# Replacements in a minibinder against a DUF5615 family PIN-like protein

The target is a DUF5615 family PIN-like protein from a Candidatus Pacearchaeota archaeon.

Target sequence: MFYSDKPNLLSDENVPAKLTELLRQKGFNVNIVPLGSTDRQISKIAKEKSRIMLTFDKHFINRRLFPPKEHPGIIFMDIHPPKIDVLFLSLLKLFDKVKPAEFKGKLFIVSSFGFRIKE

Starting minibinder: MSELKFKKGGALGRIIEKINEKRKDEVVLFADENTTAEQIVEGIMILLEEEERKEFLELLREAVEKADENENLSEEDKEFAKEVYELLKKSQ

Co-folded model of the target and the binder:
Amino acid sequence: MFYSDKPNLLSDENVPAKLTELLRQKGFNVNIVPLGSTDRQISKIAKEKSRIMLTFDKHFINRRLFPPKEHPGIIFMDIHPPKIDVLFLSLLKLFDKVKPAEFKGKLFIVSSFGFRIKE
Amino acid sequence: MSELKFKKGGALGRIIEKINEKRKDEVVLFADENTTAEQIVEGIMILLEEEERKEFLELLREAVEKADENENLSEEDKEFAKEVYELLKKSQ
């Protein structure tokens, strides 16, 4: 499988800087929310800029507060401990299986062993 | 999905597809030729809900039983499928 399009990501401030660096080296366009952004502000930026949200914050899996259908895609990393190499490999595997357009309107709960898709 | 008898990613992927057909949620495993039986079972325990795991176990049992009758499967493939089945059964 090859990537024809590069995903545009919006990460919160809790995403490790090293992970962002590795993703950028692979061609991902990663923006980081302003420090101190609230969950609602993060959601608003993701929608307005058409960016797939990358988050470790469990609040974003609440589908009543953050309906996936209103977002370009939500990726919740459910990996413990959050070792950089495991996070990075899991994201690469996710993007190998899911094209950027296929994230729209969906919530992805990602573990090191696979992922679950919710709408 | 490759049609790999009981090798990683083959028959197990088809069982996952059957479970996904019955649910609104979709589950995808990160499995390849290097994935161990333990890793597959850990993935099943984390990614599937209890009812889904019971169905997976039943479908896997049926596939393992049919594999014993299939002359075209290697002993390694048969043993791998049995190992996944036994480990998953113990994890319930």
């Amino acid at each position: 499988m090859f990537y024809s399009d590069k995903p545009n990501l919006l990460s919160d401030e809790n995403v490790p800087a090293k992970l962002t660096e590795l993703l950028r080296q692979k061609g991902f366009n990663v923006n980081i929310v302003p420090l101190g952004s609230t969950d609602r502000q993060i959601s608003k930026i993701a929608k307005e800029k058409s960016r797939i949200m990358l988050t470790f914050d469990k609040h974003f899996i609440n589908r009543r507060l953050f309906p996936p259908k209103e977002h370009p895609g939500i990726i919740f990393m459910d990996i413990h401990p959050p070792k950089i190499d495991v996070l990075f490999l899991s994201l690469l595997k996710l993007f190998d299986k899911v094209k950027p357009a296929e994230f729209k309107g969906k919530l992805f709960i990602v573990s090191s062993f696979g992922f679950r898709i919710k709408e | 999905m490759s049609e790999l008898k009981f090798k990683k990613g083959g028959a197990l992927g088809r069982i996952i597809e059957k479970i996904n057909e019955k649910r609104k949620d979709e589950v995808v495993l990160f499995a390849d030729e290097n994935t161990t039986a333990e890793q597959i079972v850990e993935g099943i325990m984390i990614l599937l809900e209890e009812e889904e795991r019971k169905e997976f176990l039943e479908l896997l049992r049926e596939a393992v039983e049919k594999a014993d009758e299939n002359e075209n499967l290697s002993e390694e493939d048969k043993e791998f499928a049995k190992e996944v089945y036994e480990l998953l059964k113990k994890s319930q």

Every structure and every effect on binding here is a computational prediction, not a measurement.

1. The first mutant combines V28F, in the binder's strand, with L47Y, in its second helix. V28 touches target K97 and pairs its backbone with F115, while L47 lies against target G114 and F115 and makes a backbone hydrogen bond to R116. The mutant is predicted to bind far more weakly. F28 keeps the pairing but trades target K97 for I117, and Y47 hydrogen-bonds to target S111 and G114 but loses the bond to R116. Either ring may be too bulky. The starting design remains the incumbent, the best so far.

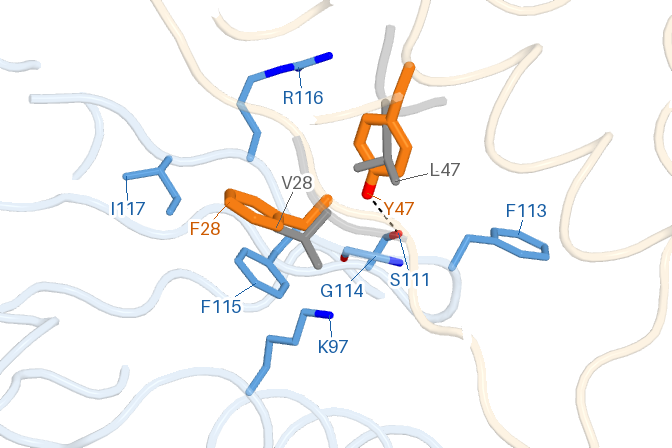
V28F and L47Y near target K97, S111 and F113 to I117, with old side chains gray, new ones orange and target residues blue. These views use one predicted model apiece and draw its polar contacts as dashes; a bond that most other predictions lack is treated as absent in the text.

2. E26P changes a binder loop residue that rests against target I117 and shares a backbone hydrogen bond with it. The calculation strongly disfavors the replacement. Proline keeps both interactions, but binder D25, V27 and L47 each lose a contact with target R116. Its ring restricts the backbone, which may pull nearby residues out of position.

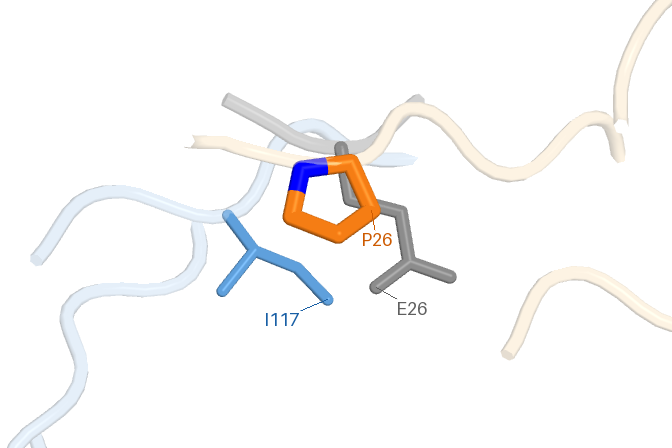
E26P beside target I117.

3. Q39E puts a negative charge on a second-helix residue that touches target F113. Predicted binding is about the same as for the incumbent, which stays. Glutamate still meets the ring, probably because it is so close to glutamine in size and shape.

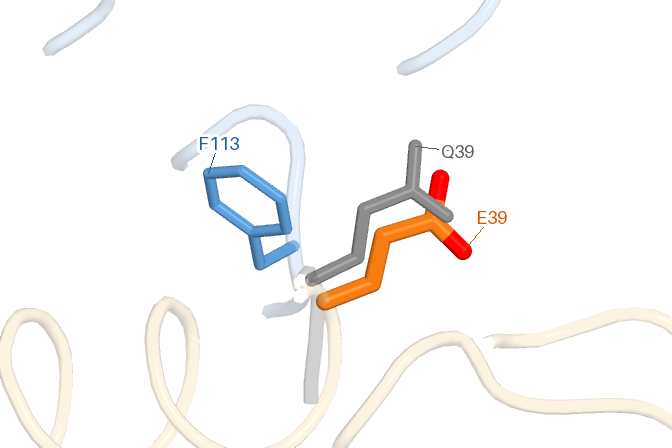
Q39E beside target F113.

4. This mutant joins E26I, at the loop contact with target I117, to L47Y, at the helix contact with target G114, F115 and R116. The pair is computed to be highly unfavorable. No reliable placement on the target emerges, so there are no new contacts to read. L47Y has now appeared in two poor mutants, which casts suspicion on it without isolating it.

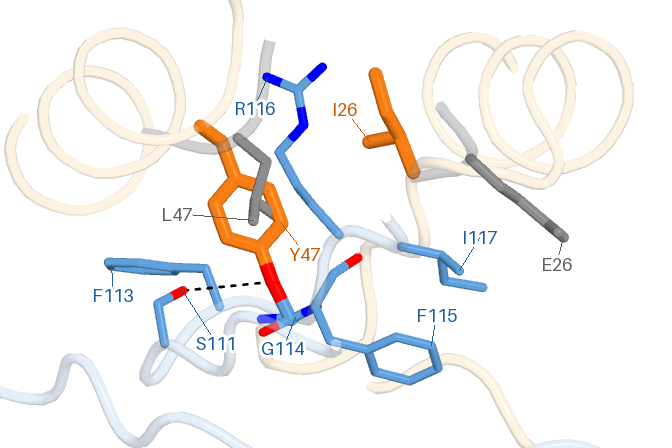
E26I and L47Y with target S111 and F113 to I117.

5. E42D shortens an acidic side chain in the second helix that leans on target F113. The calculation finds essentially no difference, and the incumbent keeps E42. Aspartate still reaches the ring, suggesting that this contact does not need glutamate's extra length.

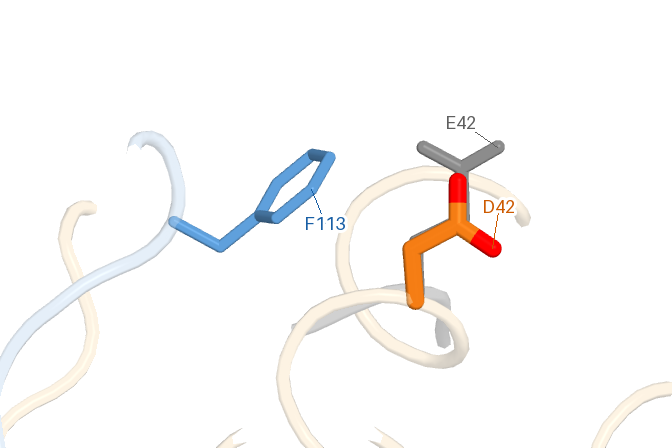
E42D next to target F113.

6. D25V and L47W come together. In the binder's loop, D25 forms salt bridges with target R116 and K118, while L47 covers target G114 and F115 and bonds to R116. The combination is predicted to destabilize the complex greatly. Valine still touches R116 but cannot form salt bridges. Tryptophan spreads over target I109, S111 and F113 to R116, bonding to the I109 backbone, while binder E42 and I46 lose touch with F113. The large ring may displace the helix, though its effect cannot be separated from that of D25V.

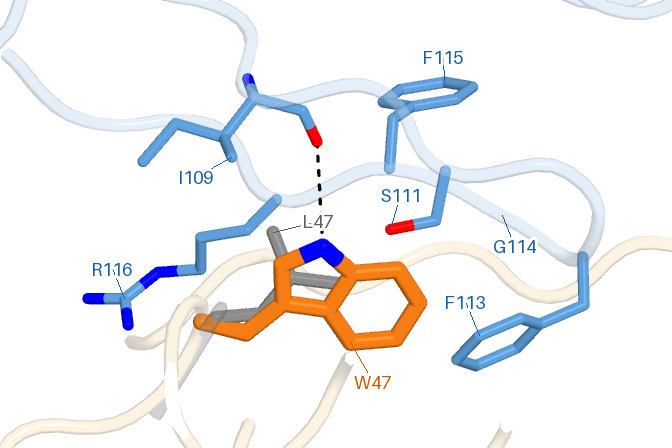
L47W among target I109, S111 and F113 to R116, with the old binder laid onto the new pose.

7. G43Y and L47D both alter the second helix, where G43 only grazes target F113 and L47 sits against target G114 and F115. Binding is predicted to be much weaker. The binder's position is too uncertain to assign contacts. A tyrosine may not fit where there was no side chain, and aspartate may be costly to bury in leucine's place.

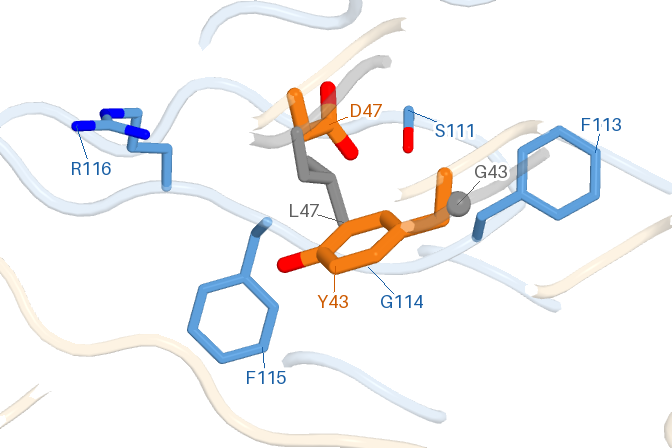
G43Y and L47D laid onto the earlier design's pose, near target S111 and F113 to R116.

8. F30L is paired with I46F. From the binder's strand, F30 contacts target S90, K93, L94 and K97 on a helix, as well as S112 to F115, and pairs its backbone with F113. Binder I46 touches F113 from the second helix. The mutant is strongly disfavored by the calculation. Leucine preserves the backbone bond but no longer reaches target S90, L94 or S112, and F46 meets target S111 instead of F113. Leucine plausibly underfills the space between the target's helix and strand, although I46F may share the cost.

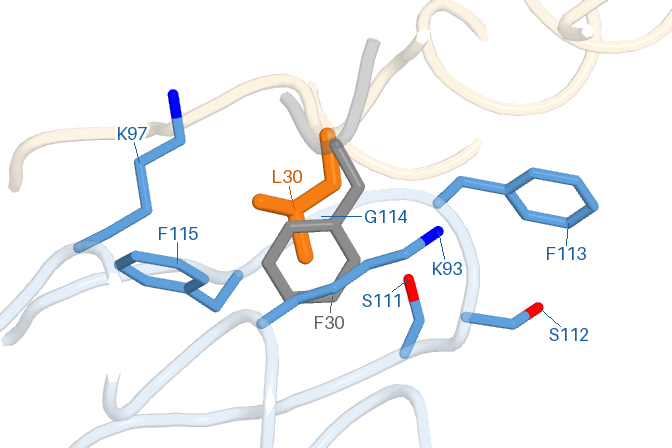
F30L with target K93, K97 and S111 to F115.

9. E26N changes the loop residue bonded to target I117, and G43F adds a ring where the helix scarcely meets target F113. Together they are computed to be very unfavorable. Asparagine retains the I117 contacts and F43 now lies against F113, but binder D25 loses its salt bridge to target K118, and binder F30 and E49 also shed contacts. Crowding at position 43 is a reasonable but unproven explanation.

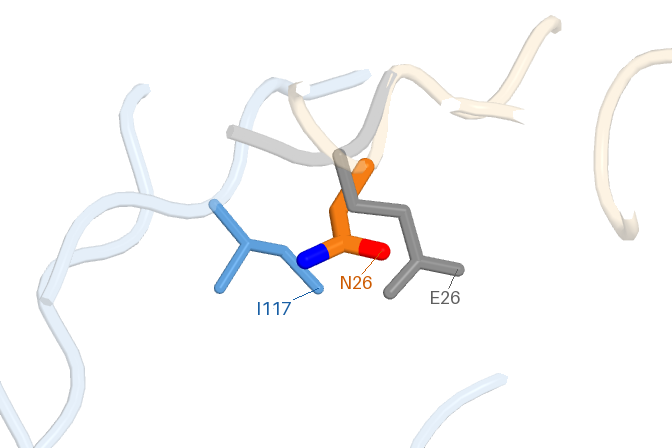
E26N alongside target I117.

10. E26I returns at the contact with target I117, now with L48F, at a binder loop position that only brushes target R116. The predicted stability of the complex is roughly unchanged, and neither replacement is kept. Both new residues make the same contacts as the old ones. Isoleucine thus seems tolerable at position 26, which points further toward L47Y as the difficulty in mutant 4.

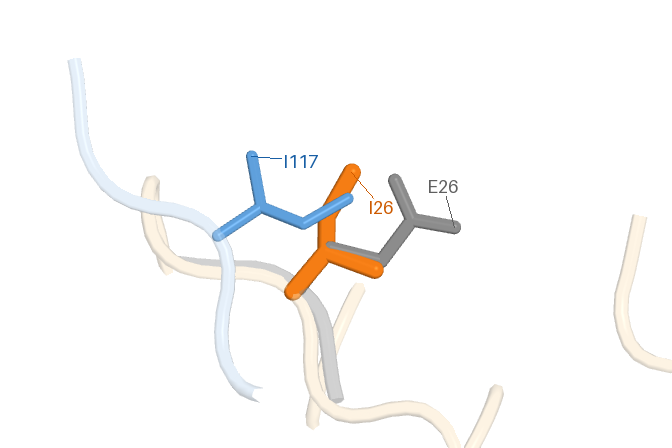
E26I alongside target I117.

11. E26K reverses the charge of the same loop residue, which touches target I117 and bonds to its backbone. This mutant is predicted to bind more tightly and becomes the incumbent. Lysine keeps both interactions, and binder D25 no longer nestles against target R116, though their salt bridge persists. These contacts do not explain the gain. A longer-range electrostatic effect or a change in the loop's preferred shape is possible. E26K is carried forward.

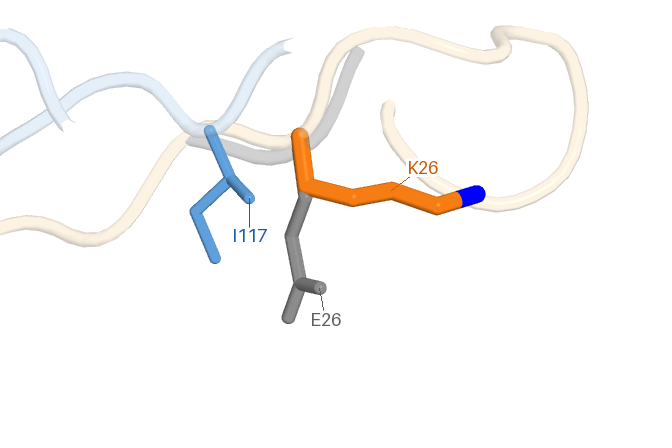
E26K next to target I117.

12. On the new incumbent, D25S removes the loop carboxylate that pairs with target R116 and K118. The replacement is computed to be about neutral and is not adopted. Serine hydrogen-bonds to target R116 and to the backbone of I117. These bonds may compensate, or the salt bridges may have been worth little, as is common for charges exposed to water.

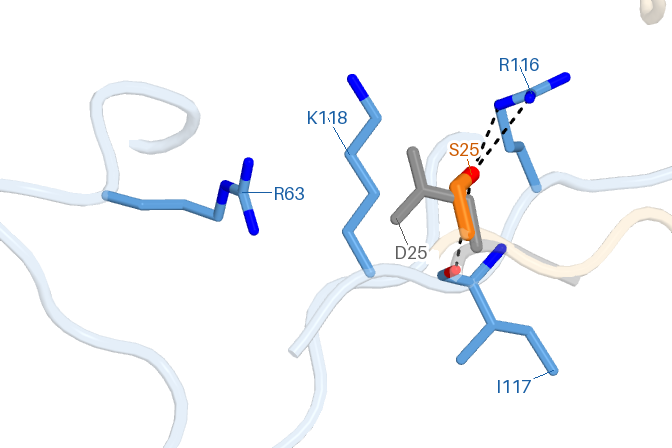
D25S with target R63, R116, I117 and K118.

13. K26V replaces the lysine at target I117, and G43F again replaces the glycine at the fringe of target F113. The pair is predicted to destabilize the complex severely. The model gives no trustworthy bound arrangement, so contacts offer no explanation. Every mutant with an aromatic residue at binder position 43 has fared badly, consistent with a lack of room, but each also carried another replacement.

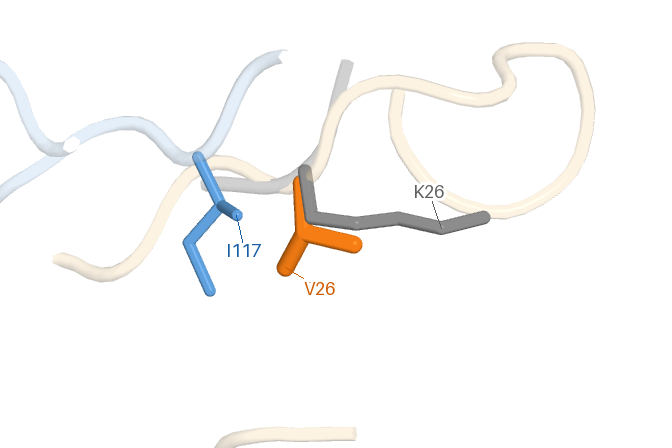
K26V beside target I117.

14. L47Q puts a polar side chain of similar size where the incumbent's leucine touches target F113, G114 and F115 and makes a backbone bond to R116. Predicted binding hardly moves, and leucine stays. Glutamine retains that bond and adds hydrogen bonds to target S111 and the G114 backbone. Meanwhile, binder D25 loses its salt bridge to R116, and binder F30 loses touch with target L94. Gains and losses may cancel, and the site apparently accepts an uncharged polar group.

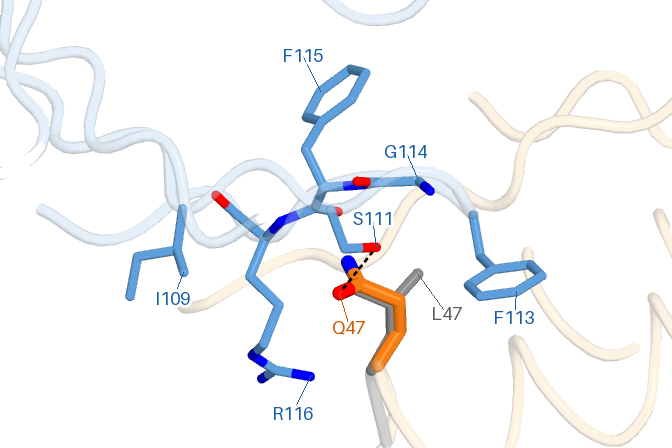
L47Q among target I109, S111 and F113 to R116.

15. D25E and K26M alter neighboring loop residues, the first salt-bridged to target R116 and K118, the second bonded to target I117. The calculation disfavors this mutant. E25 bridges to target R63 and R116 while merely touching K118, and methionine keeps the I117 contacts. Giving up the lysine favored in mutant 11 may account for the decline, but the rearranged salt bridges could also contribute.

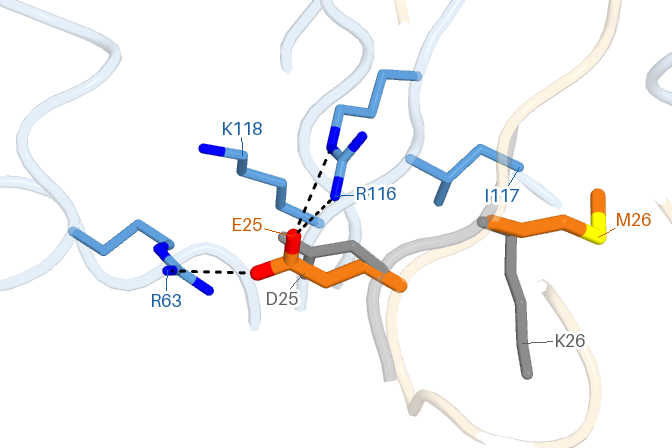
D25E and K26M with target R63, R116, I117 and K118.

16. V28G strips the side chain from a strand residue that touches target K97 and F115. It comes with K82R, in the binder's fourth helix, where the lysine has no consistent target contact. The mutant is predicted to stabilize the complex and becomes the incumbent, with both replacements retained. G28 keeps only the backbone bond to F115, and R82 makes no steady contact either. Binder I16, L29 and A31 now meet target F113, while binder D25 loses its salt bridges. Removing valine may let the strand settle differently around F113, although an indirect effect of K82R cannot be excluded.

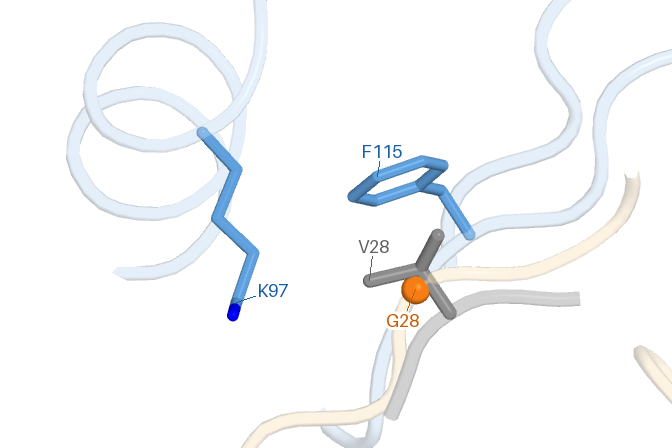
V28G near target K97 and F115.

17. L47F replaces the helix leucine, which in this incumbent lies against target S111, G114, F115 and R116. The mutant is predicted to bind far more weakly, so the incumbent stands. Phenylalanine keeps those contacts and adds target F113. Binder Q39 and E42 also regain F113, but binder I16, L29 and A31 lose it. This replacement alone shows the predicted cost of a ring at position 47, perhaps because its bulk changes how the helix sits on the target.

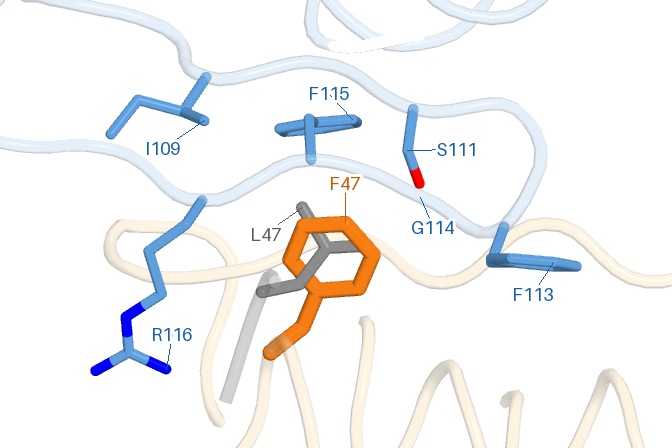
L47F among target I109, S111 and F113 to R116.

The best design overall is mutant 16, which carries E26K, V28G and K82R. It is predicted to bind far more tightly than the starting design, and its interface is modelled with confidence.

Final sequence: MSELKFKKGGALGRIIEKINEKRKDKVGLFADENTTAEQIVEGIMILLEEEERKEFLELLREAVEKADENENLSEEDKEFAREVYELLKKSQ

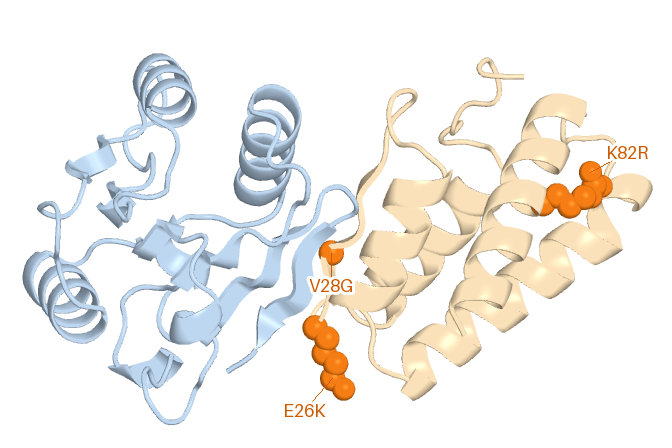
The final complex, with the target pale blue, the binder pale orange and the side chains that differ from the start as orange spheres.

For this target, the predictions favor a binder that pairs its backbone with the stretch from F113 to I117. Binder F30, G28 and K26 bond to target F113, F115 and I117, respectively. The F30 side chain also reaches target S90, K93 and K97, and a large aromatic residue seems worth keeping there, though it was never replaced alone. Target F113 is surrounded by the nonpolar binder residues I16, L29, F30, A31, I40 and I44. Acidic residues complete the interface, with binder D32 bridging to target K93 and binder E49 and E52 to target R116.

Within the binder, the calculation favors lysine at position 26, despite its closeness to target R116 in the final model, and glycine at 28, at least alongside K82R. Position 47 suits a medium-sized, uncharged side chain such as leucine or glutamine. Conservative replacements at 39 and 42 make little predicted difference, and the D25 salt bridges appear dispensable. The predictions argue against proline at 26 and aromatic rings at 47, even when those rings add contacts. On the weaker evidence of paired replacements, they also discourage rings at 28 and 43 and aspartate at 47.